# Mutating a nanobody against oxalate–CoA ligase

The surface this nanobody covers on oxalate–CoA ligase is made of a helix near the C-terminal end of the target chain, neighbouring β-strands, and short helices and loops near its N-terminal end. All structures and effects described here come from a prediction model and may not reflect real binding.

Target sequence: MPNSPNKLRPPSEKISPIEVDAVLLSHPDIAQAVAFGIPDDKYGEEINCAVIPREGSNLDEAEVARFCKKNLAAFKVPKKVFITDSLPKTATGKIQRRIVSEHFLAQISTAKVPKFGA

Starting nanobody (VHH): QVQLVETGGGSVQAGDSLTLSCAASERLSDFSILGWYRQVPGKEREPVAALIVRTGETNYADSVEGRFTISRDNAKNTMYLRMSSLKPEDTAVYYCAAHEIDESGFFRIYWGQGTQVTVSS

Predicted starting complex, target first:
């Protein structure tokens, strides 16, 4: 009998979302990126990402995933990649990871990308 | 160490209402997201309801929209799932969950032990 849904793997606190962001942003066709955590039934927690492609690129989720597999340890590779046209930012242009994380984590369907006002 | 304890599960008839409670060992305001999930044996755990602590915004699975309500009482450190118009397909183990997201972007999720809800036709 499971005593905790997270017993199947260690907590993901050892994954730095900032490290994953940096790898994503090294891709020439990625303009903006943010990594965040989301619950996973089988593994407790998983990392996902949202990316804004550079204008004029044909970047898709499969290419982002392939790039991450080449540049990150397997457990750090985002399980899902969301292509989006907007991310929440401060007045200085910094992506507000907490707000992204809140909306994706609160979202009942992980296939949808939340709309952000700013 | 954060602890979440669900209560209020049980056996009811189709059409009945039931309210689940989840008491937290920490203030609810220390979390980013409060949520309820459910799991039928042999199937993946699925989200049912979520509440963003900062804004109060709620989200529900399509299958429970209009029938279930997530809420909280900050003074009691307790979140709730009010379930009405229950159907046999709502039969599952229900888990409360709380999410932390720290200033550095690291995240944690805390789970309760689960409570059984059984709805007979």
């Amino acid at each position: 009998m499971p005593n905790s849904p997270n017993k199947l793997r260690p907590p993901s606190e050892k994954i730095s979302p900032i490290e994953v962001d940096a790898v994503l942003l090294s891709h020439p066709d990625i303009a903006q990126a943010v990594a965040f955590g989301i619950p996973d039934d089988k593994y407790g927690e998983e990392i996902n990402c949202a990316v804004i492609p550079r204008e004029g690129s044909n970047l898709d989720e499969a290419e982002v995933a392939r790039f991450c597999k080449k540049n990150l340890a397997a457990f750090k590779v985002p399980k899902k990649v969301f292509i989006t046209d907007s991310l929440p930012k401060t007045a200085t242009g910094k992506i507000q990871r907490r707000i992204v994380s809140e909306h994706f984590l609160a979202q009942i369907s992980t296939a949808k990308v939340p709309k952000f006002g700013a | 160490q954060v602890q979440l304890v669900e209560t209020g599960g049980g056996s009811v008839q189709a059409g009945d209402s039931l309210t689940l409670s989840c008491a937290a060992s920490e203030r609810l305001s220390d979390f980013s997201i409060l949520g309820w999930y459910r799991q039928v044996p042999g199937k993946e755990r699925e989200p049912v309801a979520a509440l963003i602590v900062r804004t109060g915004e709620t989200n529900y699975a399509d299958s429970v929209e209009g029938r279930f309500t997530i809420s909280r009482d900050n003074a009691k450190n307790t979140m709730y799932l009010r379930m009405s118009s229950l159907k046999p397909e709502d039969t599952a183990v229900y888990y409360c969950a709380a999410h932390e997201i720290d200033e550095s972007g690291f995240f944690r999720i805390y789970w309760g032990q689960g409570t059984q809800v059984t709805v007979s036709s």

Residues are numbered sequentially along each chain, without an antibody numbering scheme. Each variant is built on the best design so far, called the baseline, and compared with it. The first baseline is the starting nanobody, which the model cannot place confidently on the target.

## S104Y/F106H

The S104Y/F106H variant is predicted to bind more strongly than the baseline. A defined pose emerges, with two CDR3 rings against nonpolar target side chains: Y104 on I18, and H106 on P17. Tyrosine offers more packing surface than serine, and histidine keeps a flat ring while adding polar atoms. Either could be responsible, and both are carried forward.

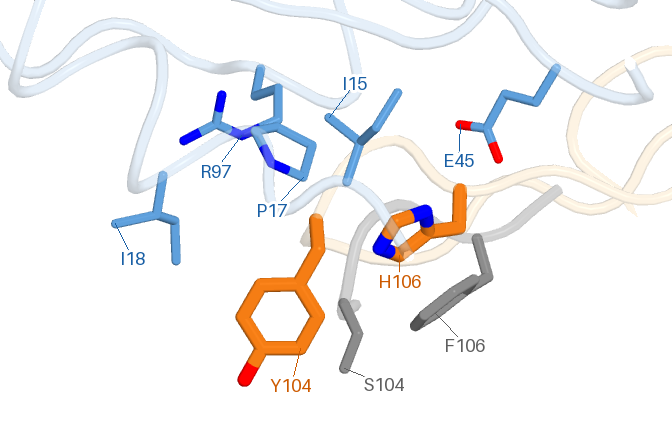
S104Y/F106H near target I15, P17, I18, E45 and R97, with old side chains gray, new ones orange and target residues blue. The close-ups each come from a single predicted structure, whose polar contacts are dashed; the text goes by what most predictions agree on, which may be fewer bonds.

## R54Y

R54Y is expected to underperform the baseline by a wide margin. In CDR2, R54 lies against target I99 and forms a salt bridge with target E102. Tyrosine has no positive charge to offer the glutamate, which may be why the pose becomes uncertain. R54 stays.

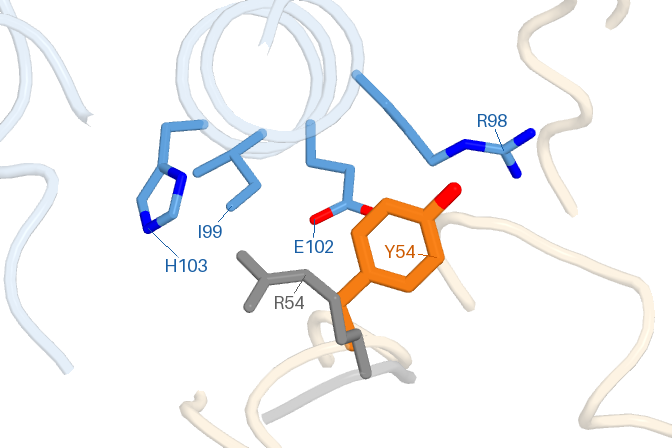
R54Y beside target R98, I99, E102 and H103.

## I52M

Next is the binder carrying I52M, which falls behind the baseline in predicted binding. I52 of CDR2 nestles against target helix residues E102, H103 and A106, whereas the variant has no reliable pose. Methionine is also hydrophobic, but its longer, flexible chain may fit less well than branched isoleucine. The mutation is dropped.

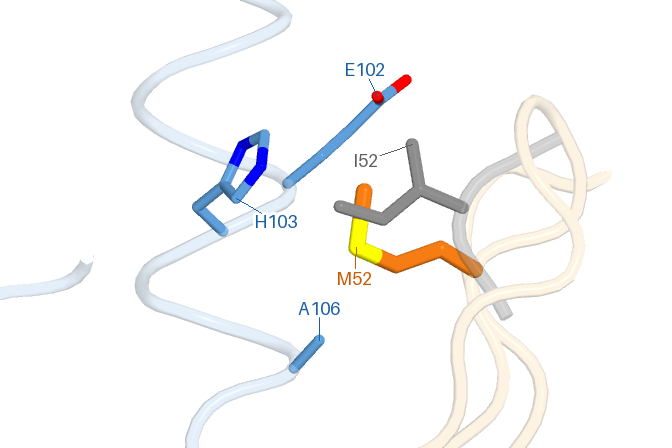
I52M with target E102, H103 and A106.

## E57K/H106E

Variant E57K/H106E is modelled as a severely compromised binder. In the baseline, E57 of CDR2 hydrogen-bonds to target H103, and binder H106 rests on target P17. Lysine cannot accept a hydrogen bond, and glutamate replaces the ring with a negative charge near target E45. Either could explain why no clear pose remains, and neither is kept.

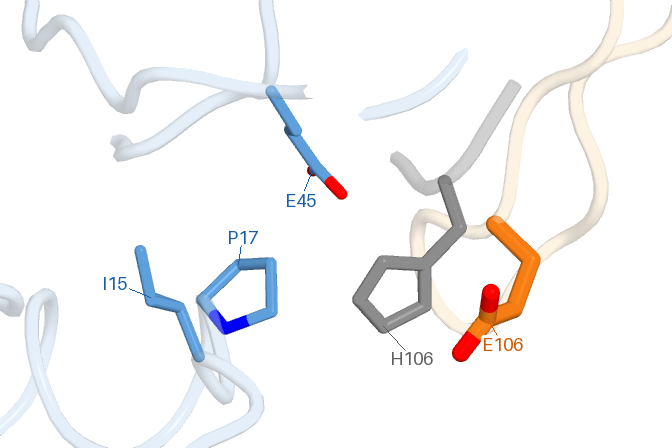
H106E near target I15, P17 and E45.

## I33W

For I33W, computed binding is much weaker than the baseline's. I33 of CDR1 sits against target E102, L105 and A106. Tryptophan is probably too bulky for this spot on the helix, and the model can no longer settle on a pose. The baseline stands.

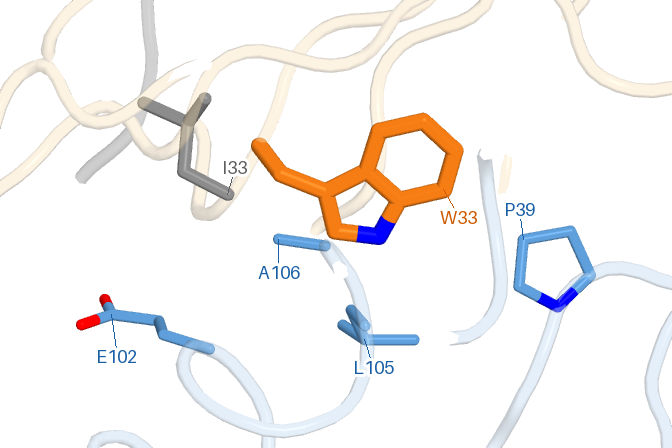
I33W among target P39, E102, L105 and A106.

## D102W/E103D

D102W/E103D is predicted to underperform the baseline. Both original CDR3 residues are peripheral: D102 grazes target R98, and E103 grazes target R97 and R98. Removing one negative charge and shortening the other side chain might weaken attraction to these arginines, but such light contacts do not clearly explain the loss of a dependable pose. Both mutations are discarded.

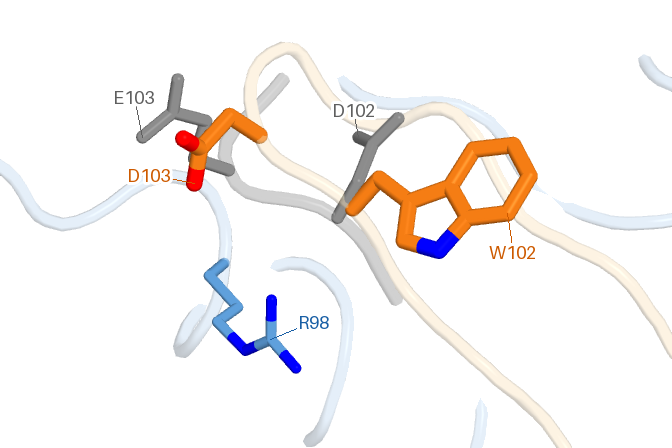
D102W/E103D next to target R98.

## S32D/T55V

Carrying S32D/T55V, the binder is expected to hold the target less well than the baseline does. S32 of CDR1 brushes target R98 and E102, while T55 of CDR2 has no consistent partner. Aspartate might be repelled by that glutamate, or valine might disturb CDR2, but the pose is too uncertain to tell. The pair is set aside.

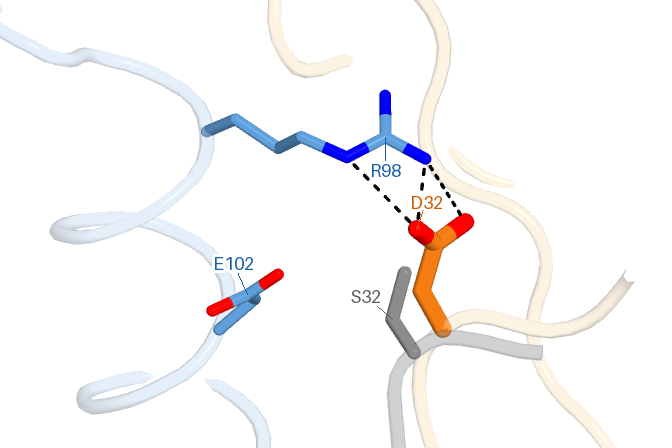
S32D with target R98 and E102.

## I52T/D102E

Variant I52T/D102E behaves in the model as a poorer binder, and no convincing pose is found. Threonine keeps the branching of binder I52 but brings less hydrophobic surface to target E102, H103 and A106. D102E merely lengthens an acid that hardly reaches target R98. Position 52 is the likelier culprit, since methionine also did poorly there, though this pair cannot prove it. Neither is retained.

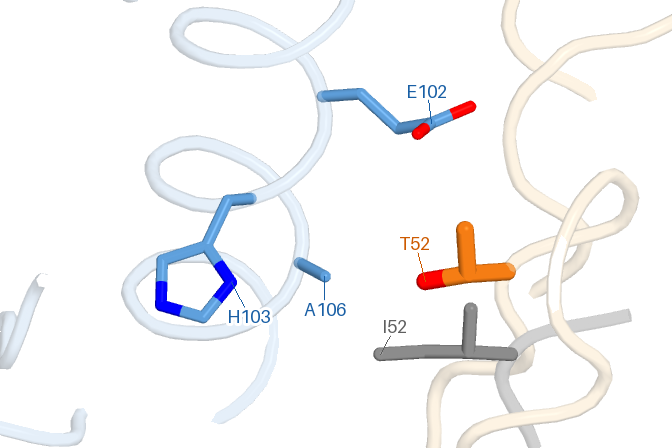
I52T against target E102, H103 and A106.

## Y104D/I109V

The predicted binding of Y104D/I109V is on par with the baseline. Binder residue 104 trades its contact with target I18 for one with P17, and shortening CDR3 residue 109 removes its steady contact with target P39. Binder H106 also leaves target P17, and binder I101 loses its backbone hydrogen bond to target R98. The contacts do not explain why these losses cost so little. The baseline is unchanged.

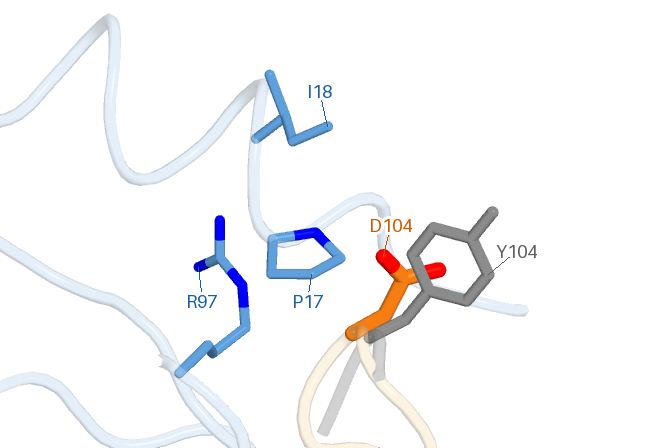
Y104D near target P17, I18 and R97.

## E57V/D102N

E57V/D102N is computed to fall far short of the baseline. Valine cannot make the hydrogen bond from binder E57 to target H103, and asparagine removes a negative charge near target R98. The variant cannot be placed with confidence and is dropped. As with E57K, the hydrogen bond is a plausible cause, but a second mutation clouds the comparison.

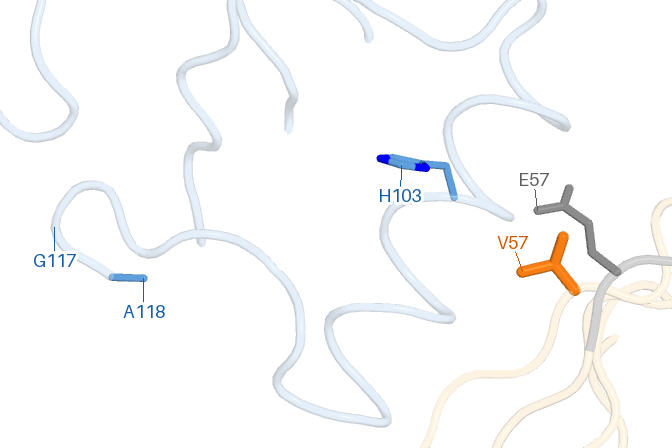
E57V with target H103, G117 and A118.

## I101P

With I101P, the binder trails the baseline in predicted binding. I101 of CDR3 packs against target S101, E102 and L105, and its backbone hydrogen-bonds to target R98. Proline has less reach, lacks an amide hydrogen and restricts the backbone, so it could upset both kinds of contact. The pose becomes unreliable, and isoleucine stays.

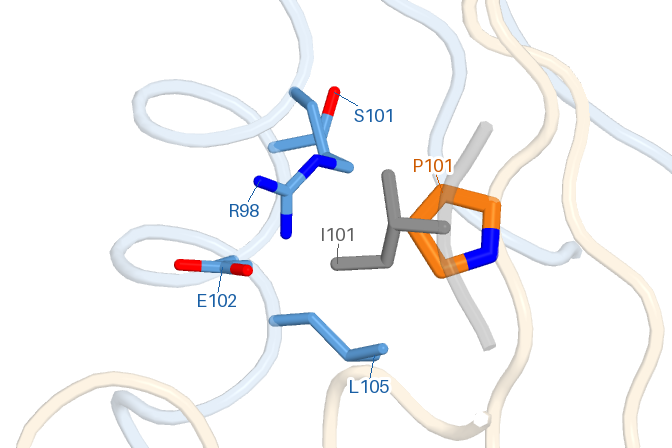
I101P beside target R98, S101, E102 and L105.

## F107S

Variant F107S is modelled as an improved binder. F107 of CDR3 lay across target G37, I38, P39, E45 and L105. With serine, the pose shifts: S107 still touches P39, but now hydrogen-bonds to the backbone of G37 and, through its own backbone, to E45. Binder G105 gains a backbone-to-backbone hydrogen bond with target G37, and binder H106 packs against and hydrogen-bonds to target E45, although binder Y104 leaves target I18.

Removing the ring apparently lets the loop reach the polar groups of the target's strands, a gain that seems to outweigh the lost packing. F107S joins the baseline.

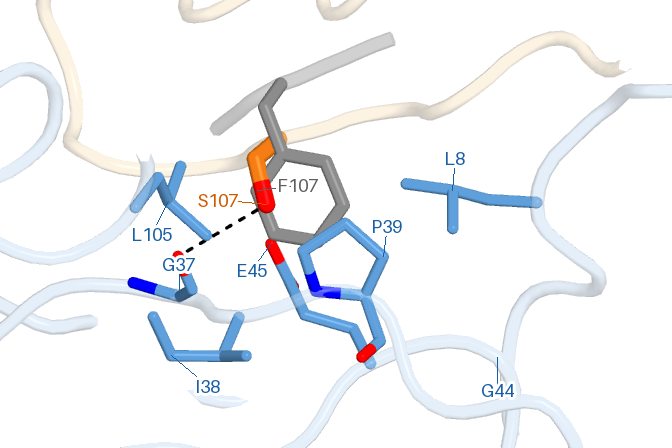
F107S with target G37, I38, P39, E45 and L105.

## I33V/I109V

For I33V/I109V, predicted binding is much stronger than the baseline's. Each valine keeps the target partners of the isoleucine it replaces: E102, L105 and A106 for V33, and P39 for V109. Elsewhere, binder S32 gains a hydrogen bond to target R98, and binder H99 meets target L105. Slightly smaller side chains may let the surfaces settle together, which would fit the poor showing of tryptophan at 33. Neither mutation is tested alone, and both are kept.

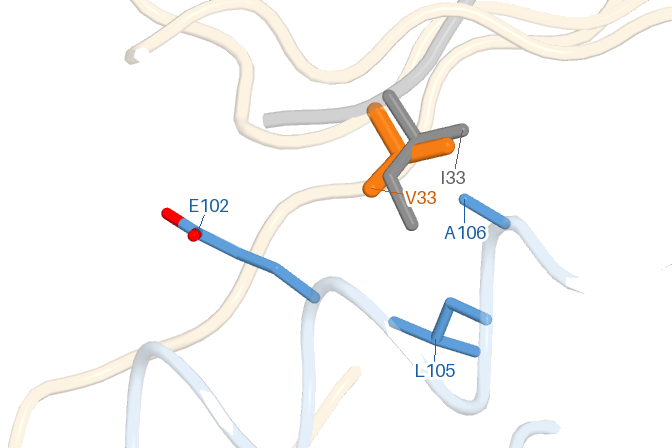
I33V against target E102, L105 and A106.

## L28I/D102E

L28I/D102E is expected to outperform the baseline. Residue 28 of CDR1 has no stable target contact before or after, and binder residue 102 goes from grazing target R98 to grazing R9. The new packing appears elsewhere: binder I101 on target R98, binder H106 on target E13, and binder S107 on target L105. The benefit is probably indirect and cannot be assigned to either mutation. Both enter the baseline, including D102E, which was earlier discarded alongside I52T.

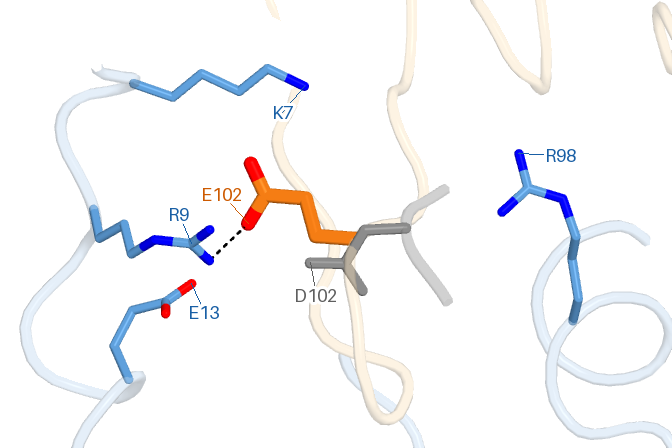
D102E near target K7, R9, E13 and R98.

## E57V/H106K

The binder carrying E57V/H106K is predicted to bind far more weakly than the baseline. V57 loses the hydrogen bond to target H103. Binder H106 had packed against target E13, P17 and E45 and hydrogen-bonded to E45 and the backbone of I15, whereas K106 retains only packing on E45. Binder S107 also slips off target L105. Lysine's charge might seem suited to the nearby glutamates, yet it does not reproduce the ring's contacts. Either mutation could drive the decline, and both are rejected.

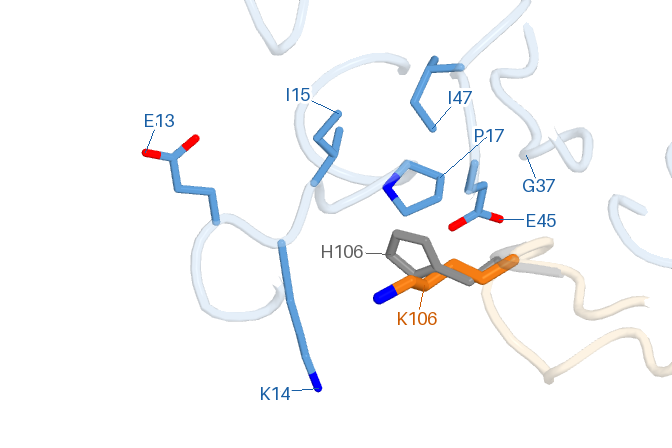
H106K among target E13, I15, P17 and E45.

## N59M

Variant N59M behaves in the model as the baseline's equal. N59 of CDR2 hydrogen-bonds to the backbone of target A106 and touches target I108, while M59 simply packs on A106. Nonpolar contact may make up for the lost hydrogen bond. With no clear gain, N59 remains.

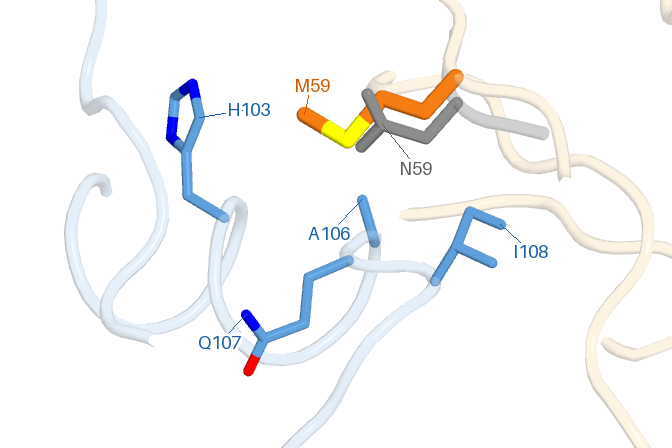
N59M with target H103, A106, Q107 and I108.

## The resulting nanobody

The best design carries L28I/I33V/D102E/S104Y/F106H/F107S/I109V. It has a confidently modelled interface, with binder Y104 back on target I18, and is predicted to bind far better than the start.

Final sequence: QVQLVETGGGSVQAGDSLTLSCAASERISDFSVLGWYRQVPGKEREPVAALIVRTGETNYADSVEGRFTISRDNAKNTMYLRMSSLKPEDTAVYYCAAHEIEEYGHSRVYWGQGTQVTVSS

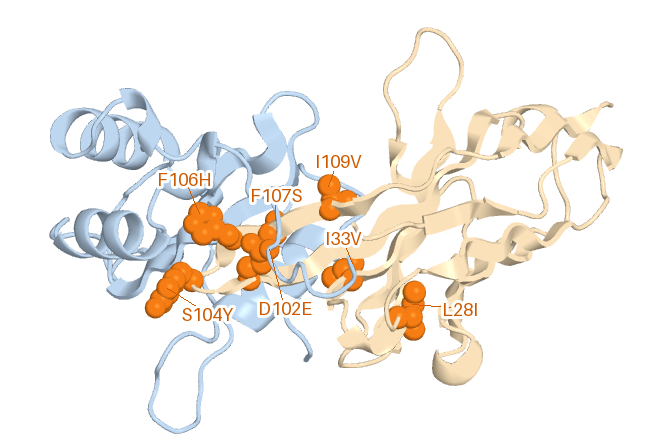
The final complex, with the target pale blue, the binder pale orange and side chains that differ from the start as orange spheres.

## What this target wants from a binder

On the target helix spanning R97 to A106, the predictions favor compact, branched hydrophobic side chains: binder V33, I52 and I101. They disfavor tryptophan at 33, methionine at 52 and proline at 101. Around this core, they favor binder R54 paired with target E102, and a hydrogen-bond acceptor such as binder E57 facing target H103, although every replacement of E57 came with another mutation.

At target G37 and E45, the predictions favor a small polar residue over a large ring at binder position 107, with backbone hydrogen bonds from binder G105 and S107. Histidine at binder position 106 supplies both packing and hydrogen bonds, and variants with glutamate or lysine there fare badly. Binder positions 59, 104 and 109 look more tolerant. Overall, the predictions favor modestly sized side chains that fit closely and leave these polar contacts within reach.